Replacements in a minibinder against UDP-N-acetylglucosamine kinase

The target was UDP-N-acetylglucosamine kinase from Actinomycetes.

Target sequence: MSRNEFAVFINGSYGVGKSSALDHVADLMAAARRPFSVMDVDWFHRSWPPAAEDPANVLTEAKNMSAVWQNYRATGTRNLVVSGVIASIRDQARYAEAFDLRIRSVRLVASEEVTRMRLAARYSNDQGLSLDWHLERFQELSESIAQAGLDELVIDTSLLSPAAVAESICEHFDLVGQVS

Starting binder sequence: LEEEINKAVARFAKYNPNISREEIRDVVEEFVRLYGDSFQSAPGYENLLLFFRWKFGSRVSPASRPFARR

The two are predicted to dock like this:
């Protein structure tokens, strides 16, 4: 294990644009011929019913992502970029262990108005219960992420395109390099 | 915890007017017995919504689907 290797973690509360940023980071890295793998944590904990000792599939998620990363990295040297939520040192440690990599994170934030608009657009009219829940809880989660203080860069996405957000991420973490 | 149970009952009832609040509360309390307060996280809340689908079947309105379409 190299302690100098790291995964980029796109962190933030609900509705701040994490998935769009992840997609655009991948696009920029592909265009720059930089090998990558991407994961959205949401794909790895959706399983019903959970075990009683892991009722939110937090431990299952970590095991899944560990196995998936082992498969990806076996195909060649690459950067890992992940989107999800880190709201505590315990969350960060869990992902670091899962990937056997140092976690370096960027926090995406957005204004209340933009967050509400993005959440409303994400959930169709036939998902009002999920929308209501997220509208009620995104500020508290945003505050928890900020208080944990684990992100090395904060990007306000309110007035930026996903491409501009991704460019800032790639620049900070040197994911696409410079043409000399 | 009791406040969070009350909220969960009220949210589900808003979108499922044909299921009584008593029935809804019984299911939320059963969830808590099995899984504690895990429904306070986004993944745990999705599991609570799936538990309602499990318990009520076709009685559950489409507005109660847990996963974003996007």
């Amino acid at each position: 294990m190299s302690r100098n290797e790291f995964a980029v973690f796109i962190n933030g509360s609900y509705g701040v644009g994490k998935s769009s940023a992840l997609d655009h980071v991948a696009d920029l890295m592909a265009a720059a011929r930089r090998p990558f793998s991407v994961m959205d944590v949401d794909w790895f904990h959706r399983s019903w019913p959970p075990a009683a000792e892991d009722p939110a599939n937090v431990l299952t998620e970590a095991k899944n992502m560990s196995a998936v990363w082992q498969n990806y990295r076996a195909t060649g040297t690459r950067n890992l970029v992940v989107s999800g939520v880190i709201a505590s040192i315990r969350d960060q440690a869990r992902y670091a262990e899962a990937f056997d990599l140092r976690i370096r994170s960027v926090r995406l934030v957005a204004s209340e108005e933009v967050t509400r608009m993005r959440l409303a657009a994400r959930y169709s009219n036939d998902q009002g219960l999920s929308l209501d829940w997220h509208l009620e809880r995104f500020q508290e989660l945003s505050e928890s992420i900020a208080q944990a203080g684990l992100d090395e860069l904060v990007i306000d996405t309110s007035l930026l395109s996903p491409a501009a957000v991704a460019e800032s991420i790639c620049e900070h973490f040197d994911l696409v390099g410079q043409v000399s | 915890l009791e406040e969070e149970i009350n909220k969960a009952v009220a949210r589900f009832a808003k979108y499922n007017p044909n299921i009584s609040r008593e029935e809804i509360r019984d299911v939320v309390e059963e969830f808590v017995r099995l899984y504690g307060d895990s429904f306070q996280s986004a993944p745990g809340y999705e599991n609570l919504l799936l538990f309602f689908r499990w318990k009520f079947g076709s009685r559950v309105s489409p507005a109660s689907r847990p996963f974003a379409r996007r």

All structures and outcomes here are computed predictions, and none has been tested by experiment.

Trial 1. In terms of predicted binding, L34A, N47D and S64R made the binder far inferior to the starting design, which remained the running best. Binder Asn47, in helix 3, had rested against target Trp48 and hydrogen-bonded to the backbone of target Pro55, while binder Leu34 and Ser64 made only marginal contact. The variant could not be placed reliably on the target. Aspartate cannot donate a side-chain hydrogen bond as asparagine does, which may have mattered, but N47D was not tried alone.

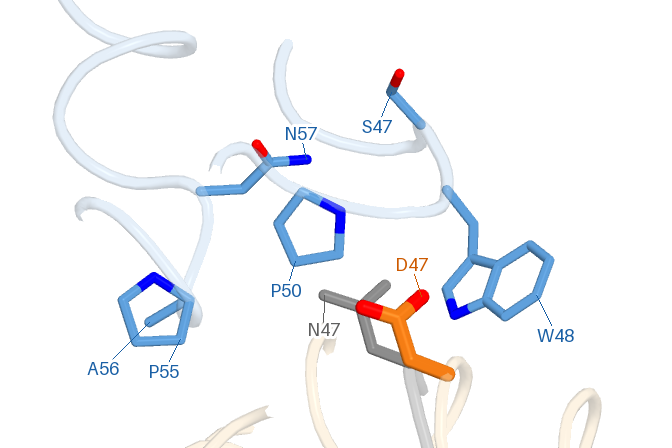
N47D near target Trp48, Pro50 and Pro55, with the old side chain in gray, the new one in orange and target residues in blue. Each close-up shows one of several predicted models, with close polar atoms joined by dashes; some don't hold up in repeat predictions, and the text doesn't count them.

Trial 2. The Y15H, Q40L and L50W variant was predicted to bind about as strongly as the running best and was set aside. In binder helix 1, His15 kept tyrosine's packing against target Gly128 and Leu129 and its hydrogen bond to Asp132, but lost the bond to the Gly128 backbone. Binder Leu40 gave up a backbone hydrogen bond to target Arg137, while Trp50 reached target Arg46 as well as Trp48. These changes may have offset one another or simply mattered little.

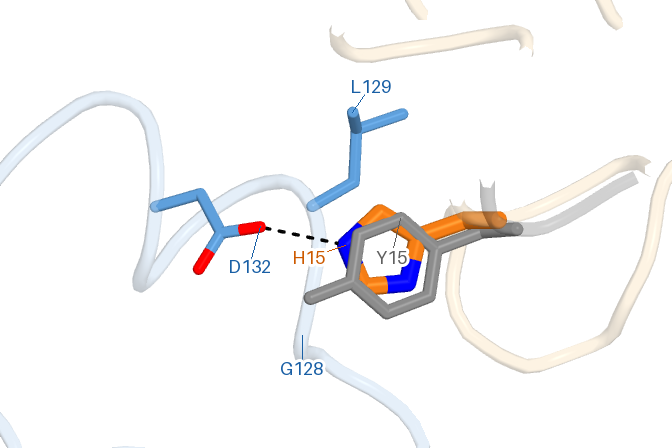
Y15H beside target Gly128, Leu129 and Asp132.

Trial 3. Adding Y15H, W54E and R69K was expected to make binding tighter, and all three were carried forward. Binder His15 behaved as in trial 2. In helix 3, Glu54 hydrogen-bonded to target Trp48, presumably through the indole NH, where tryptophan had only leaned against it. In the binder's tail, Lys69 formed a backbone-to-backbone hydrogen bond with target Arg122, which arginine had merely brushed. Either new bond could have helped, but no replacement could be credited separately.

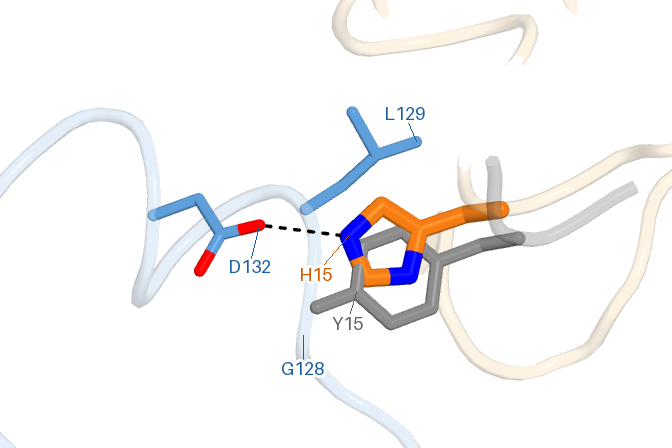
Y15H with target Gly128, Leu129 and Asp132 around it.

Trial 4. For modelled binding, R70S left the binder on par with the running best and was not kept. Serine at the binder's last position settled against target Trp43, which arginine had only grazed. A backbone hydrogen bond with target Asp126 also shifted from binder Ala63 to Arg65. The end of the tail appeared not to need a long, charged side chain.

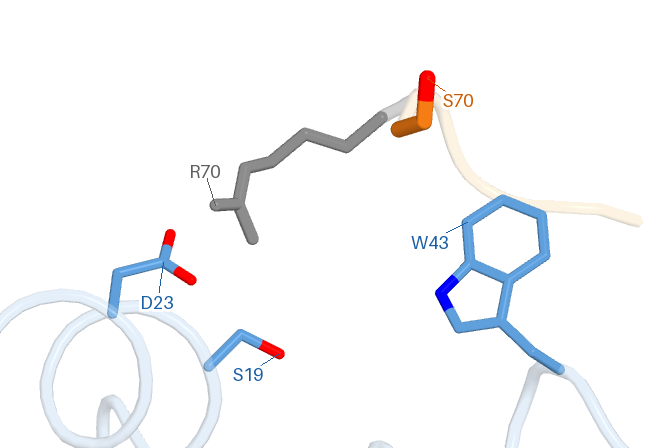
R70S near target Ser19, Asp23 and Trp43.

Trial 5. The E54R variant was predicted to bind less strongly, so Glu54 stayed. Arginine lay against target Trp48 without glutamate's hydrogen bond. Elsewhere, binder Glu46 lost its salt bridge to target Arg46, and new hydrogen bonds from binder Tyr45, Asn47 and Lys69 evidently did not compensate. Together with trial 3, this suggested that an acidic side chain suited position 54 better than a bulky or positive one.

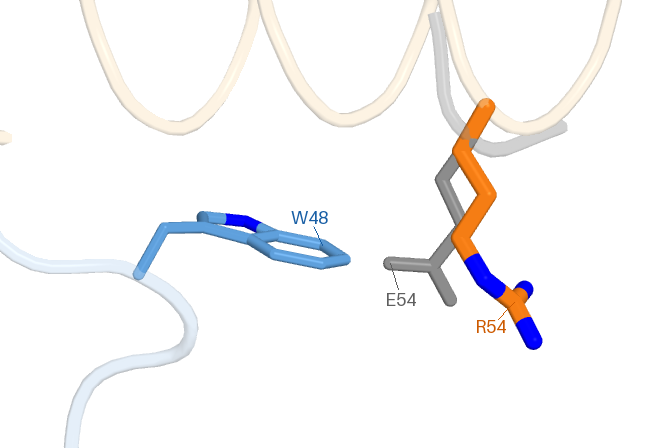
E54R beside target Trp48.

Trial 6. Adding H15Y, F51L and E54I was expected to weaken binding, and none was retained. Binder Tyr15 kept histidine's contacts and added packing against target Asp132. The losses lay at target Trp48: Leu51 no longer reached it steadily as the larger phenylalanine had, and nonpolar Ile54 touched it without hydrogen bonding. A poorer fit around this tryptophan was a plausible cause, though the three effects could not be separated.

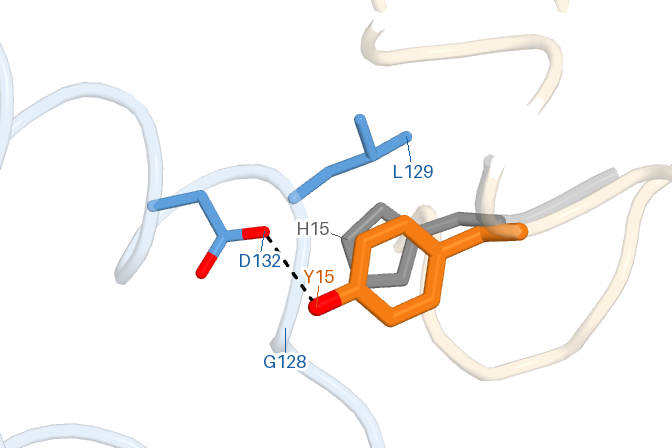
H15Y beside target Gly128, Leu129 and Asp132.

Trial 7. In computed binding, A68R put the binder level with the running best and was dropped. Ala68 in the binder's tail had sat against target Tyr123. Arginine instead lay along target Arg122 and Gln127, bringing its positive charge close to that of Arg122. Backbone hydrogen bonds from binder Ala63 to target Asp126 and from binder Pro66 to target Ser130 disappeared, perhaps cancelling any benefit of the new packing.

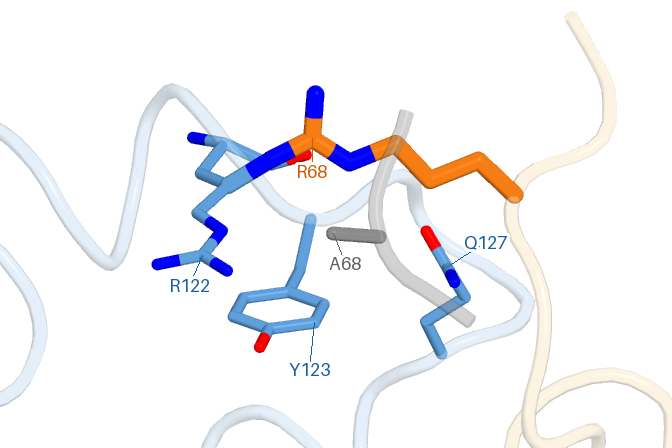
A68R near target Arg122, Tyr123 and Gln127, with the old binder laid onto the new pose.

Trial 8. The Y35K, A63R and R65H variant was predicted to bind far less strongly and was discarded. Tyr35, in binder helix 2, had covered target Pro50, Ala52 and Pro55, a nonpolar patch likely to suit a ring better than a charged lysine. Binder Ala63 and Arg65 had made backbone hydrogen bonds along target Asp126, Leu129 and Ser130. No dependable structure of the complex emerged, so the damage could have arisen in either region.

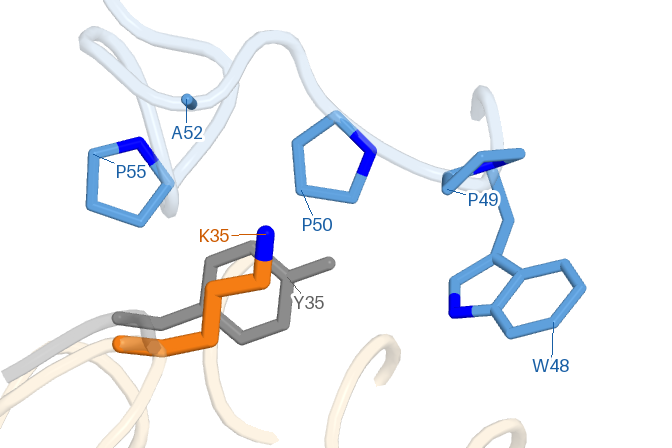
Y35K near target Trp48, Pro50, Ala52 and Pro55.

Trial 9. Adding R11S, P62H and S64T was expected to tighten binding, and this variant became the running best. Binder Thr64, with its extra methyl group, pressed against target Leu129, which serine had hardly reached. Binder His62 met target Asp126 as proline had, and Arg65 gained a backbone hydrogen bond to target Gln127. In helix 1, however, Ser11 surrendered arginine's salt bridge to target Glu136 and its packing against Leu129, Asp132 and Trp133. Those contacts seemed dispensable, though the source of the gain was not isolated.

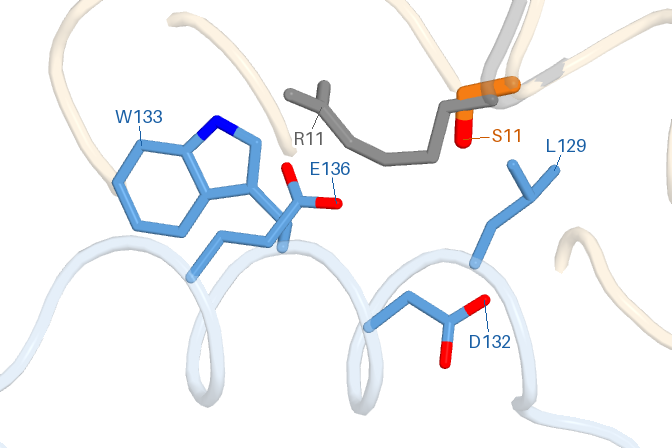
R11S near target Leu129, Asp132, Trp133 and Glu136.

Trial 10. As to predicted binding, A42R left the binder on par with the running best and was not adopted. In binder helix 3, arginine preserved alanine's contacts with target Tyr14 and Trp133, adding a salt bridge to target Asp42 and a hydrogen bond to target His134. It also approached target Arg122, so repulsion and the cost of drawing a charge out of water may have consumed the gain.

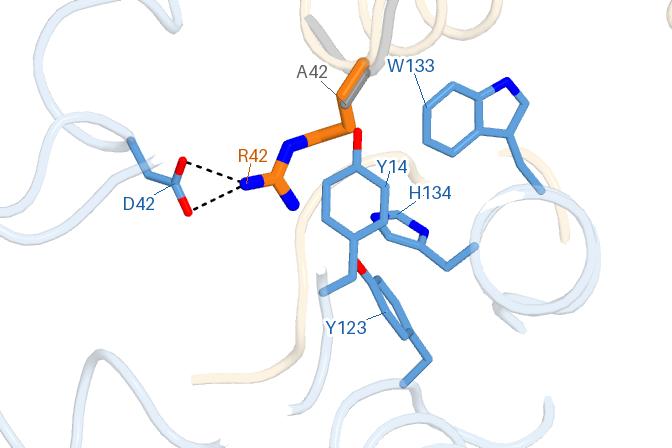
A42R among target Tyr14, Asp42, Trp133 and His134.

Trial 11. The K14N, P43Y and E46D variant was computed to bind much less strongly and was rejected. Binder Lys14 had formed a salt bridge with target Asp132, which neutral asparagine could not reproduce. Pro43, early in binder helix 3, had fitted against target His45 and Ala56, where tyrosine may have been too large. Binder Glu46 had made little contact in the running best. The variant's placement was too uncertain to check these explanations.

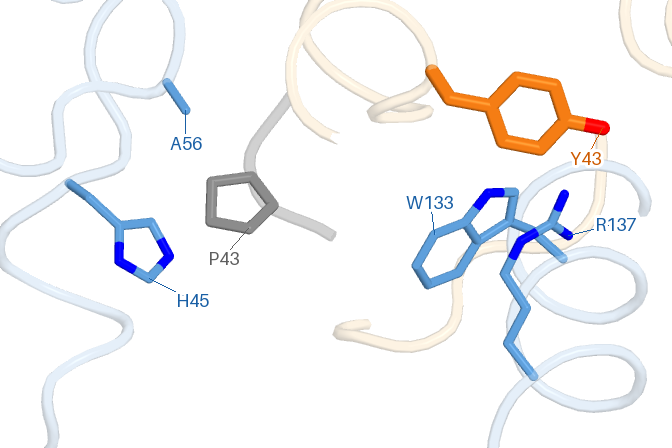
P43Y near target His45, Ala56, Trp133 and Arg137, with the variant laid onto the earlier design's pose.

Trial 12. Adding Q40L was expected to make little difference to binding, and Gln40 stayed. At this binder loop position, both side chains only skimmed target Trp133, which probably explained the tolerance. The salt bridge between binder Glu46 and target Arg46, lost in trial 9, returned without evident benefit.

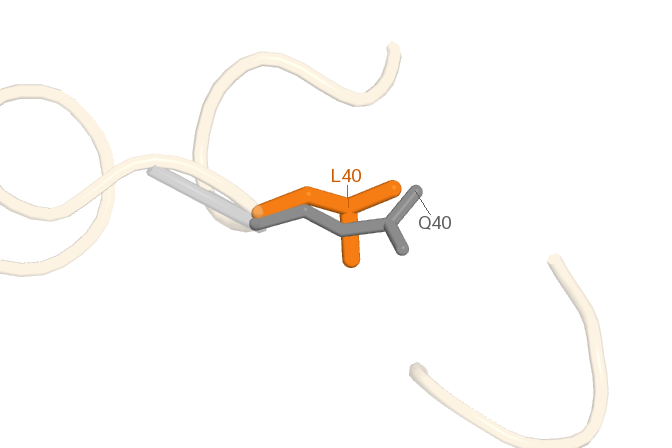
Q40L, with no target residue close enough to be drawn.

Trial 13. In terms of modelled binding, S41F, N47M and R70Y made the binder far inferior to the running best and were abandoned. Methionine lacked the amide of binder Asn47, which had bonded to the backbone of target Pro55. Tyrosine could not keep the salt bridge that binder Arg70 by then made with target Asp40, and Phe41 added bulk to a binder loop near target Ala56 and Trp133. As in trial 1, no trustworthy complex was obtained. Both trials replaced Asn47, which cast suspicion on that change without isolating it.

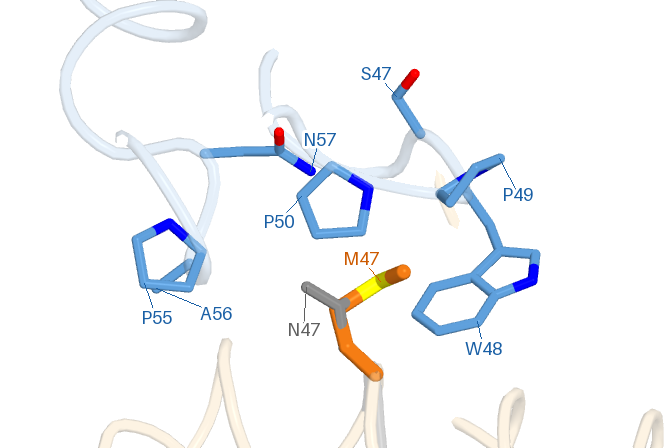
N47M near target Trp48, Pro50 and Pro55, with the variant laid onto the earlier design's pose.

Trial 14. The F39V variant was predicted to bind less strongly, so Phe39 stayed. Neither side chain at this binder loop position did more than graze target Trp133, so direct contacts did not explain the result. Elsewhere, binder Lys7 came near the like charge of target Arg137, binder Arg65 lost its packing against target Gln127, and binder Phe31 met target Trp48. The large ring of Phe39 may have supported the binder's own shape.

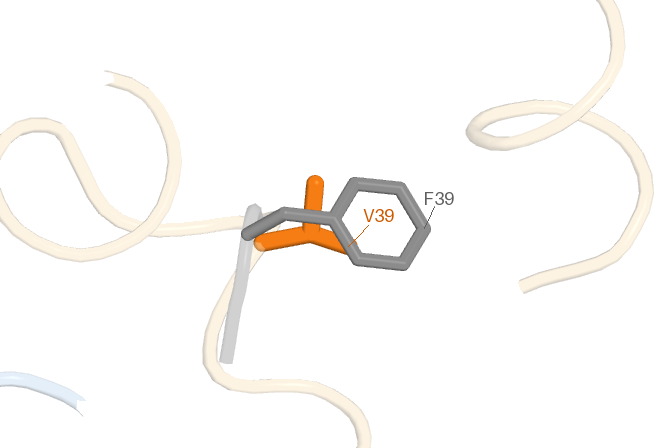
F39V, with no target residue near enough to be shown.

Trial 15. Adding S11L was expected to leave binding essentially unchanged, and Ser11 was retained. Leucine restored the packing against target Leu129, Asp132 and Trp133 that binder Arg11 had once supplied, and binder Tyr45 regained contact with target Leu129. As in trial 9, covering this surface from position 11 seemed to count for little.

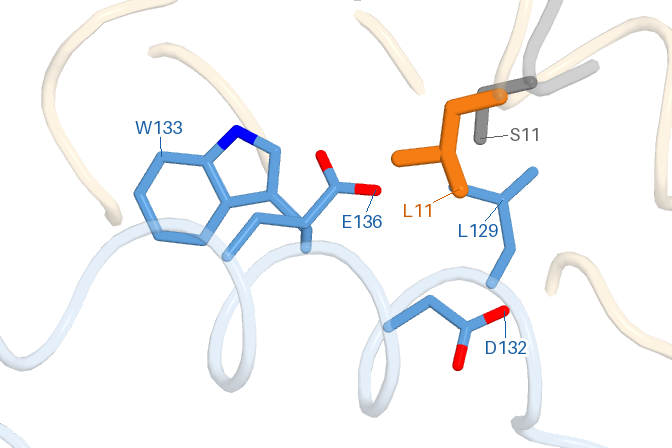
S11L near target Leu129, Asp132, Trp133 and Glu136.

Trial 16. In terms of predicted binding, N16L made the binder far superior to the running best and was kept. Asn16, in the loop after binder helix 1, had scarcely reached target Leu129, and leucine made no consistent target contact, so the effect was presumably indirect. Binder Thr64 and Arg65 gained backbone hydrogen bonds with target Asp126, and Arg65 also bonded to target Gln127. Meanwhile, binder Glu54 lost its bond to target Trp48, and binder His62 and Thr64 lost their packing against target Asp126 and Leu129, respectively. The nonpolar leucine may have steadied the binder's fold and helped seat its tail.

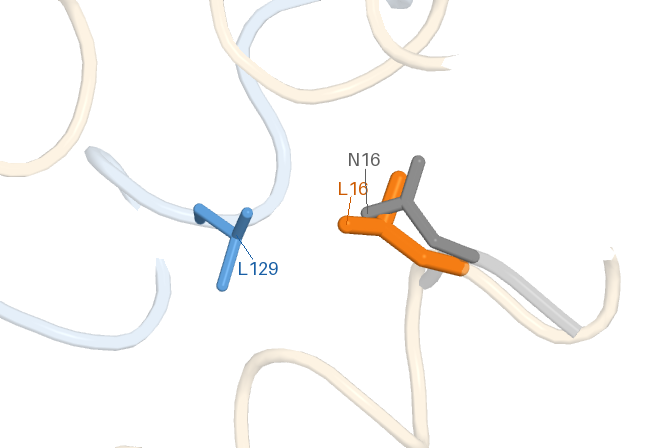
N16L near target Leu129.

The best design overall came from trial 16. It carried R11S, Y15H, N16L, W54E, P62H, S64T and R69K, and was predicted to bind far better than the starting design, with a confidently modelled interface.

Final binder sequence: LEEEINKAVASFAKHLPNISREEIRDVVEEFVRLYGDSFQSAPGYENLLLFFREKFGSRVSHATRPFAKR

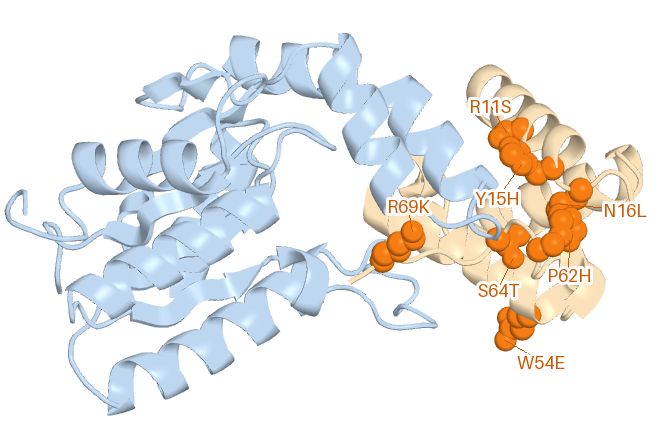
The whole final complex, with the target in pale blue, the binder in pale orange and side chains that differ from the start as orange spheres.

The predictions favored a binder that surrounded the target's Trp48 to Pro55 loop with aromatic or nonpolar side chains at binder positions 35, 50 and 51 and a hydrogen-bonding amide at 47. Glutamate was preferred at 54, although its hydrogen bond did not persist. Along the target helix, binder Phe12, Ala42, Tyr45 and Leu49 covered target Leu129 and Trp133, binder Lys14 and His15 offered charge and hydrogen bonding to target Asp132, and binder Glu4 paired with target Arg137. The binder's tail, from 63 to 69, followed target Arg122 to Ser130 largely through backbone hydrogen bonds, with binder Arg65 adding a salt bridge to target Asp126. Most of these positions were never varied alone, so their roles were inferred from the structures.

The predictions also favored leucine at binder position 16 and phenylalanine at 39, hydrophobic residues with little or no target contact, whereas extra contacts from 11, 42 or 68 brought no clear benefit. They argued against arginine at 54 and valine at 39 and, less certainly because those replacements came in groups, against disturbing binder Lys14, Tyr35, Pro43, Asn47, Phe51, Ala63 or Arg65.